The helical face of prefoldin subunit 4 from Thalassiosirophycidae adjoins an exposed strand edge, and together they pose a mixed chemical problem. A binder has to satisfy backbone hydrogen bonds, cover nonpolar side chains and accommodate the charges around them. Here the binder is a 75-residue minibinder. All structures and binding outcomes are computational estimates, and none has been measured.

Target sequence: MPEANGMILSKEEENDNEVRREDQDAINEFGRLNARLDEVKRQVDNLKKTLEKIDDASTELMMGDGDAVMLSLGGAMFEATEDEATEYCEAEVERQQKILDKLSEEEAGIVERQETLKKLLYGRFGKSINLEA

Starting binder: QRFTYRLRGPNPRDRFRQLRDLEQRIRRSALRELARRGLSGSVLIIIRIRPDGTYTVEVITIIHVDGDDDDDDDQ

This is the structural model for those sequences.
């Protein structure tokens, strides 16, 4: 994120466009969106890894031969059949998938908003501004 | 994370107590690691008990994403 900060370059390029409050607000928003995008991407990666682990656990439970299963959630430990434990894992996958879907929608919205801001700022300032790494 | 352990003794009540003690240690360790990373979450622990007296423990950390929706600096 640090390299994608927006900045106004020198006036040597004969770009006399005045920086308006709207322009400064757009540059600041772009910077905030970069920070948020990095965080969203990290959380998406973490969720995908968690979903893989829950799926693996569910698969191992389905391959079981009727072994006794104990589940612990929030410090409460209880006995379950392999079928009950599998159902729990599937429900948890659903809960986490909904969160992942919302984060993915946010990621797409951020990218779309950043593209809009790029068009506006590059249209106003041309080579006087750098929004890239 | 997956571990294999051997239960001690034939008494079912002793085995349950051993598993609860193990569960508590694992959960505390996982929560400390989350806190060290500045994260919050819950811990799902799955214990499969085999007839030969061994058991496997699967530990899954479910990270909460509350900070993304709450742009507040809540500590």
């Amino acid at each position: 994120m640090p390299e994608a900060n927006g900045m106004i370059l020198s006036k040597e390029e004969e770009n006399d466009n005045e920086v308006r409050r709207e322009d400064q607000d757009a540059i600041n928003e772009f910077g905030r969106l970069n920070a948020r995008l990095d965080e969203v991407k990290r959380q998406v990666d973490n969720l995908k890894k968690t979903l893989e682990k829950i799926d693996d656990a569910s698969t191992e439970l389905m391959m079981g031969d009727g072994d006794a299963v104990m589940l612990s959630l929030g410090g409460a430990m209880f006995e379950a059949t392999e079928d009950e434990a599998t159902e729990y894992c599937e429900a948890e996958v659903e809960r986490q998938q909904k969160i992942l879907d919302k984060l993915s929608e946010e990621e797409a919205g951020i990218v779309e908003r950043q593209e809009t801001l790029k068009k506006l700022l590059y249209g106003r300032f041309g080579k006087s501004i750098n929004l890239e790494a | 994370q997956r571990f294999t352990y051997r239960l001690r003794g034939p008494n079912p009540r002793d085995r349950f107590r051993q598993l609860r003690d193990l569960e508590q240690r694992i959960r505390r360790s996982a929560l400390r690691e989350l806190a060290r990373r500045g994260l919050s979450g819950s811990v799902l622990i799955i214990i499969r008990i085999r007839p030969d007296g061994t058991y496997t423990v699967e530990v899954i950390t479910i990270i909460h994403v509350d900070g993304d929706d709450d742009d507040d600096d809540d500590q």

The binder's second strand pairs with the target's edge, with Ile45, Ile47 and Ile49 making backbone hydrogen bonds to target Ser72, Met70 and Ala68. Its first helix lies over target Met70 and Met77, and its third strand meets the target's helices. Each trial makes substitutions in the current lead, the best binder so far.

## Trial 1: Position 23

Glu23→Tyr, in the first helix, is predicted to weaken binding greatly. Glutamate hydrogen-bonds to target Ser72 and rests against Met77, whereas the variant has no reliable pose. The bulky ring probably cannot reproduce that fit, and Glu23 stays.

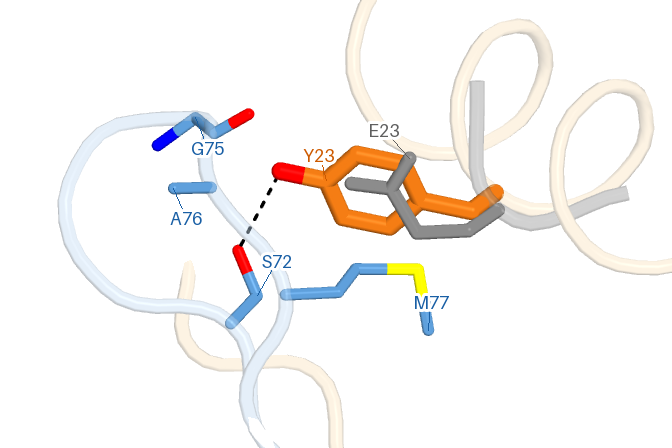
Glu23→Tyr beside target Ser72 and Met77, with the old side chain gray, the new one orange and target residues blue. Dashes in these pictures mark polar contacts in a single prediction; the text goes by what most predictions agree on, which may be fewer bonds.

## Trial 2: Position 50

Arg50→Lys, in the second strand, leaves predicted affinity about the same. Arginine only grazes target Asp67, while lysine forms a salt bridge with it. A new ion pair need not bring a net gain, and the substitution is not kept.

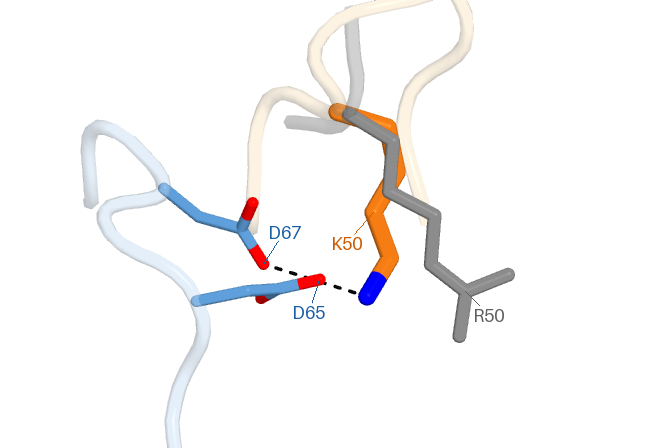
Arg50→Lys near target Asp65 and Asp67.

## Trial 3: Position 48

Arg48→Glu, on the same strand, is expected to reduce affinity sharply. Arginine forms salt bridges with target Asp67 and Glu82, hydrogen-bonds to the backbone of Glu60 and lies against Leu61. The variant cannot be placed with confidence and is discarded. Repulsion from this acidic patch is a likely cause.

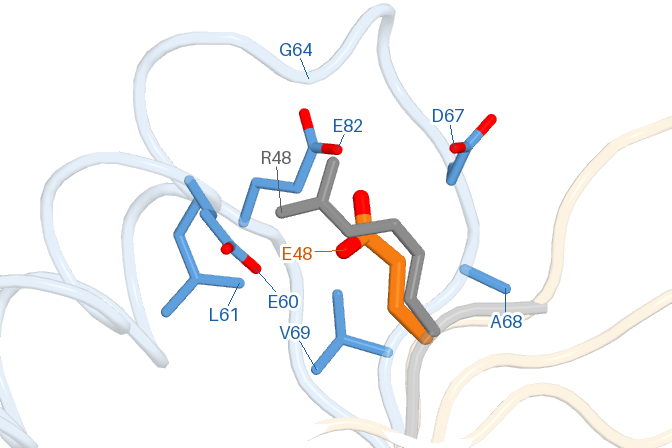
Arg48→Glu, overlaid on the earlier pose, among target Glu60, Leu61, Asp67 and Glu82.

## Trial 4: Positions 51 and 68

Together, the loop substitutions Pro51→Lys and Asp68→Leu are predicted to strengthen binding. Lys51 only brushes target Asp65 and Asp67, much as proline brushes Asp67. Asp68 has no lasting partner, but Leu68 settles against target Ile99, Lys102 and Leu103, and binder Val65 also gains contact with Ile99. Covering this largely nonpolar helical surface plausibly helps, though neither substitution is tested alone. The variant becomes the current lead.

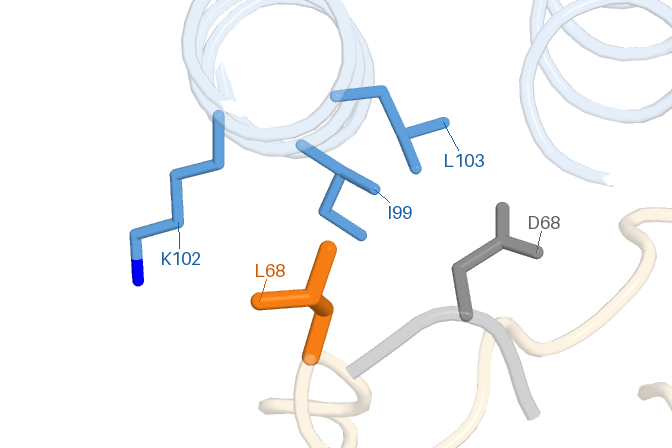
Asp68→Leu near target Ile99, Lys102 and Leu103, with the old binder overlaid on the new pose.

## Trial 5: Positions 68 and 73

Leu68→Ile with Asp73→Trp makes little difference to predicted binding. In the binder's tail, Ile68 retains target Ile99 and Lys102 but loses Leu103, while Trp73 reaches Ile99 from a previously unengaged position. The loss and gain may cancel, and neither substitution is adopted.

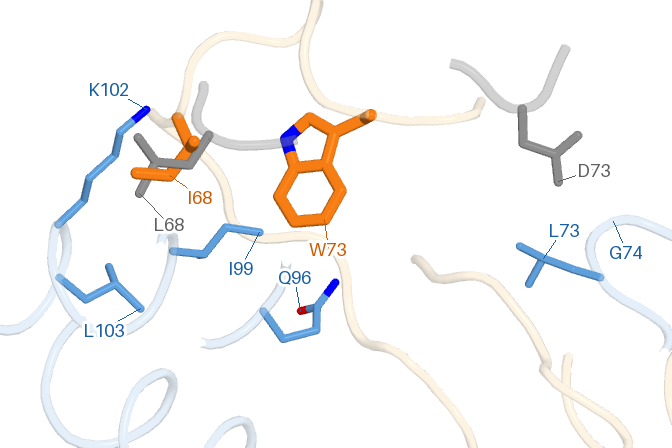
Leu68→Ile and Asp73→Trp near target Ile99, Lys102 and Leu103.

## Trial 6: Positions 27 and 48

Reduced affinity is expected from Arg27→Gln with Arg48→Asn. In the first helix, Arg27 lies against target Gly74 and Gly75, which glutamine merely skims. Asn48 gives up the salt bridges to target Asp67 and Glu82 and the hydrogen bond to Glu60. Either loosened site could be responsible, and the current lead stands.

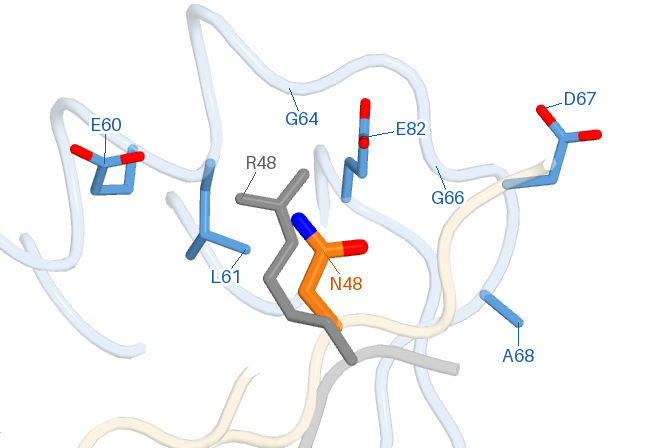
Arg48→Asn among target Glu60, Leu61, Asp67 and Glu82.

## Trial 7: Position 48

Arg48→Gln alone is predicted to weaken binding severely, and no dependable pose emerges. Glutamine is neutral, so charge reversal is not required for a large loss. In this setting, arginine's bonds to the target's acidic patch appear to matter, and Arg48 stays.

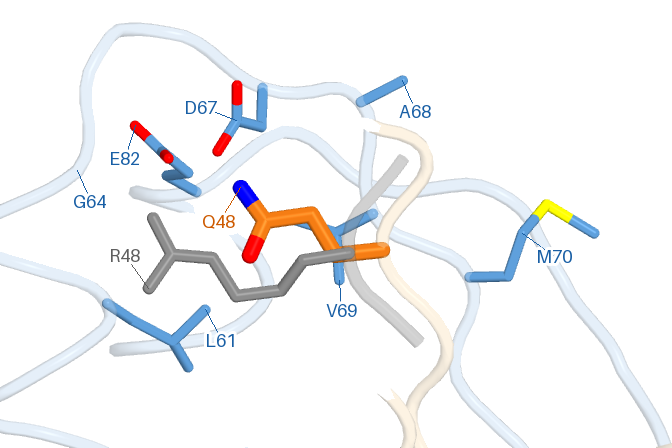
Arg48→Gln, overlaid on the earlier pose, near target Leu61, Asp67 and Glu82.

## Trial 8: Positions 19 and 47

Leu19→Gly with Ile47→Thr is expected to reduce affinity. Thr47 keeps the backbone hydrogen bond to target Met70 but loses isoleucine's packing against it. Gly19 removes a faint contact with target Met77 and may destabilize the first helix. Strand pairing alone seems not to replace nonpolar cover, although the two effects cannot be separated. Both are dropped.

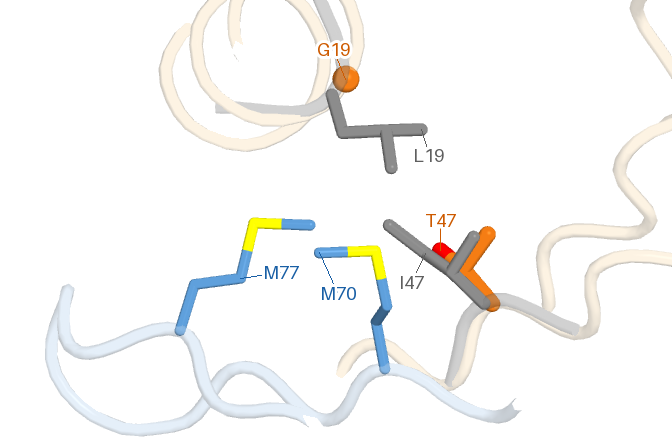
Ile47→Thr and Leu19→Gly near target Met70 and Met77.

## Trial 9: Positions 15, 48, 49 and 50

The combination of Arg15→Gln, Arg48→Gln, Ile49→Pro and Arg50→Lys is predicted to strengthen binding. Gln48 loses arginine's salt bridges but fits against target Leu61 and Val69. Pro49, which has no amide hydrogen, gives up the backbone bond to target Ala68 and leans on Asp67. Lys50 forms a salt bridge with target Glu60 as binder Arg2 loses its own. Position 15 has no steady contact before or after.

Alone, Gln48 is strongly unfavorable and Lys50 neutral, so context matters. Proline may reshape the strand's end to suit its neighbors, but no variant isolates it. All four enter the current lead.

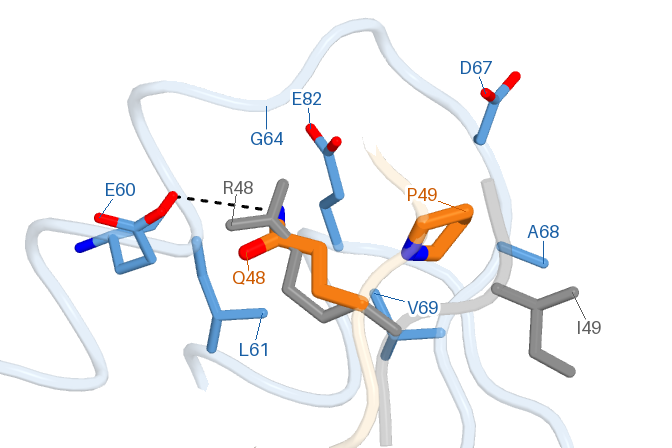
Arg48→Gln and Ile49→Pro near target Leu61, Asp67, Ala68 and Val69.

## Trial 10: Position 73

With Asp73→Gln, expected affinity is essentially unchanged. Neither side chain holds a contact with the target from this tail position, and the current lead keeps aspartate.

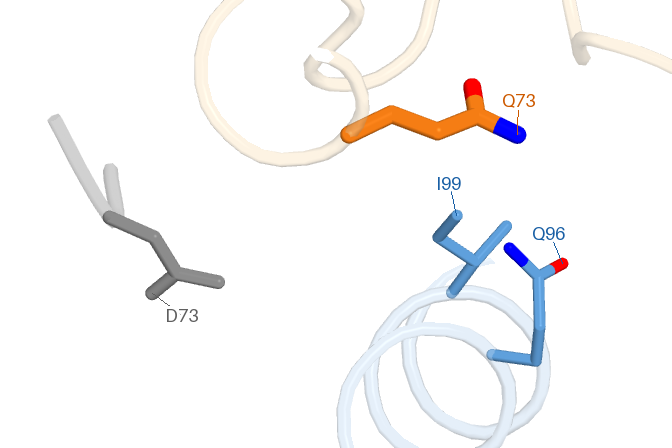
Asp73→Gln with target Gln96 and Ile99, the old binder overlaid on the new pose.

## Trial 11: Positions 19 and 27

Leu19→Ser with Arg27→His is predicted to weaken binding markedly. In the current lead, Arg27 hydrogen-bonds to the side chain and backbone of target Ser72. Histidine loses these bonds while staying against target Gly74 and Gly75. Ser19, like leucine, scarcely reaches target Met77, and binder Arg2 regains its salt bridge to Glu60. The lost bonds or a less stable helix could contribute, but the contacts do not settle the cause. The pair is rejected.

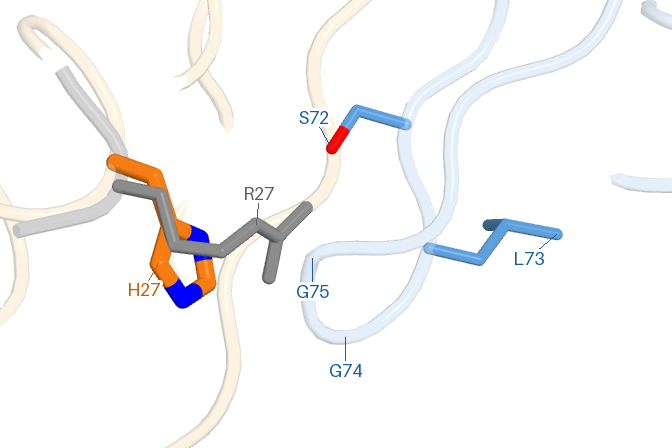
Arg27→His beside target Ser72, Gly74 and Gly75.

## Trial 12: Position 73

Asp73→Ala has no appreciable effect on predicted binding and is not retained. Alanine, like aspartate, finds no regular partner on the target, which suggests that the charge here matters little.

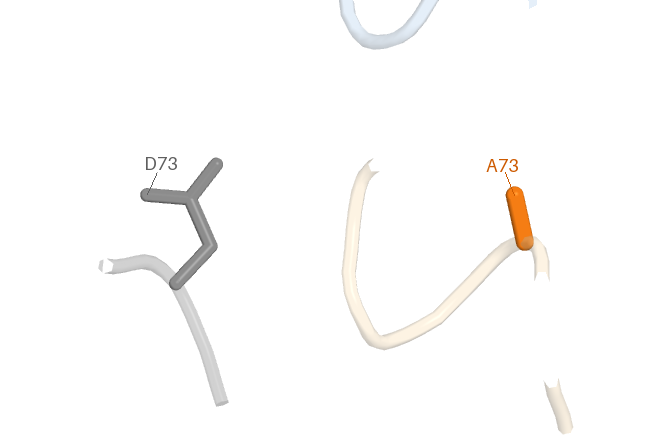
Asp73→Ala, with the old binder overlaid on the new pose and no target residue close enough to draw.

## Trial 13: Position 61

Predicted affinity holds roughly level with Thr61→Pro, in the third strand. A marginal contact with target Thr50 becomes a hydrogen bond from the binder's backbone. Proline's poor fit in strands may offset any benefit, and Thr61 stays.

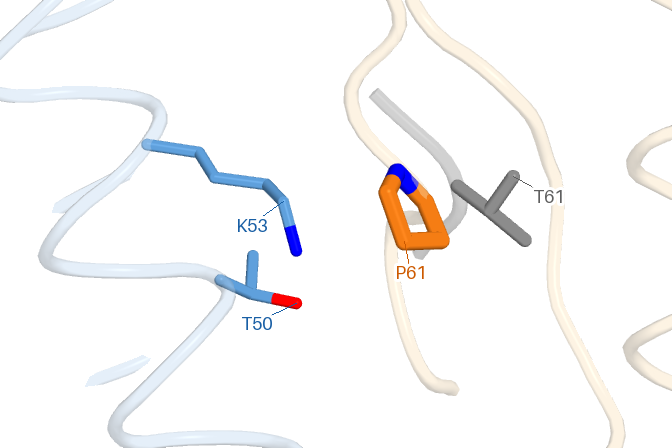
Thr61→Pro near target Thr50 and Lys53.

## Trial 14: Positions 60 and 68

Ile60→Asn with Leu68→Gln is expected to reduce affinity greatly. In the third strand, Ile60 sits against target Lys53 and Ile54, whereas asparagine hardly reaches Lys53. Gln68 meets target Ile99 in place of Leu103. The binder also shifts, losing Ile45's packing against target Ser72, Val65's against Ile99, and Lys50's salt bridge to Glu60. Nonpolar bulk at one or both positions probably holds it in place. Neither substitution is kept.

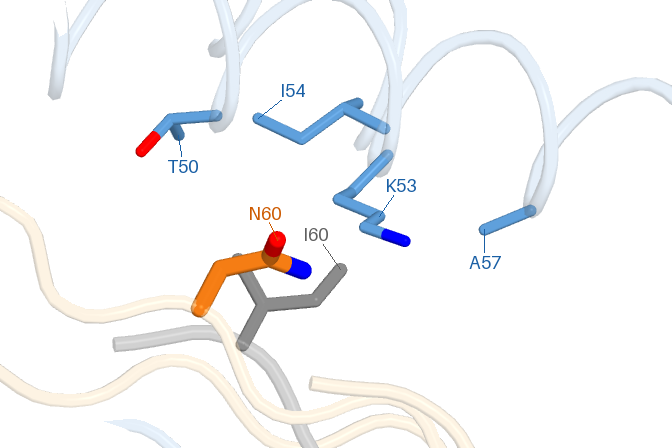
Ile60→Asn among target Thr50, Lys53, Ile54 and Ala57.

## Trial 15: Position 27

Arg27→Phe is expected to enhance affinity. Phenylalanine gives up the hydrogen bonds to target Ser72 but still covers Gly74 and Gly75, and binder Gln24 gains a hydrogen bond to the Gly75 backbone. Glycines leave their backbone exposed, which may suit a broad nonpolar ring better than the smaller, polar histidine or glutamine. Arginine's bonds to Ser72 thus appear dispensable. Phe27 joins the current lead.

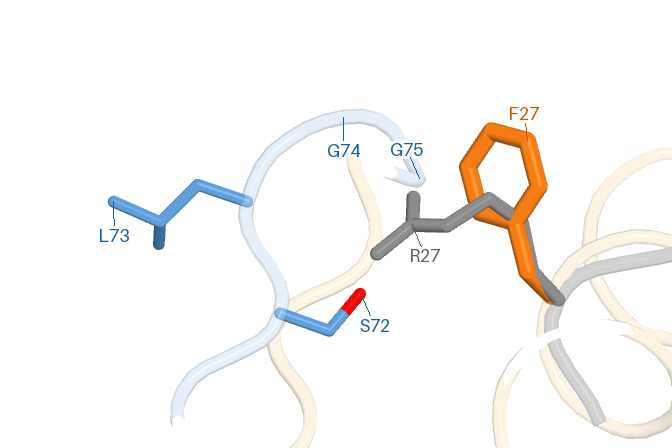
Arg27→Phe beside target Ser72, Gly74 and Gly75.

## Trial 16: Positions 2, 44, 48 and 72

Weaker binding is predicted for Arg2→His, Leu44→Val, Gln48→Glu and Asp72→Glu together. In the first strand, His2 loses arginine's salt bridge to target Glu60 and hydrogen bond to the Asp56 backbone. Glu48 still contacts target Leu61 and Val69, but loses a hydrogen bond to the Glu60 backbone and brings negative charge near Glu60 and Glu82. Binder Lys50 loses its salt bridge too.

Val44 keeps target Tyr88 and adds Leu73, contact with target Val69 passes from binder Pro49 to Ile46, and binder position 72 stays unengaged. Poorer charge matching is the likeliest explanation, though no single substitution can be blamed. The current lead stands.

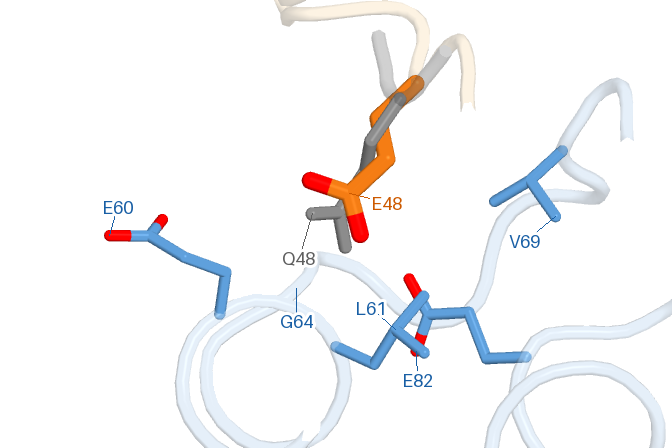
Gln48→Glu among target Glu60, Leu61, Val69 and Glu82.

## What the target asks of a binder

The best design comes from trial 15 and carries Arg15→Gln, Arg27→Phe, Arg48→Gln, Ile49→Pro, Arg50→Lys, Pro51→Lys and Asp68→Leu. It is predicted to bind far more strongly than the starting binder, with a confidently modelled interface.

Final binder: QRFTYRLRGPNPRDQFRQLRDLEQRIFRSALRELARRGLSGSVLIIIQPKKDGTYTVEVITIIHVDGLDDDDDDQ

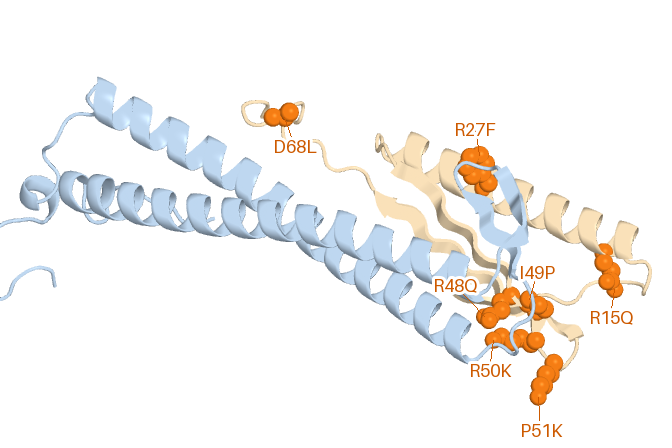
The final complex, with the target pale blue, the binder pale orange and side chains that differ from the start as orange spheres.

The predictions favor a paired strand with nonpolar side chains. Binder Ile45 and Ile47 bond to the backbone of target Ser72 and Met70, while Leu44 and Ile46 cover target Tyr88, Leu61 and Leu71. From the helix, they favor Phe16 over the target's methionines, Glu23 bonded to target Ser72, and Phe27 against the glycine turn. Aliphatic residues at binder positions 60, 62 and 65 cover the target's helices. Leu68 arrives with a predicted gain, though it is not among the final steady contacts.

At the acidic patch, the predictions favor positive charge, supplied either by binder Arg48 or, better, by Lys50 alongside Gln48 and Pro49, with Arg2 also reaching target Glu60. They disfavor glutamate at binder position 48, removing Arg48 without accompanying changes, and tyrosine at 23. Combinations that put small or polar residues at 19, 47 or 60 also fare poorly, while varying position 73 offers little.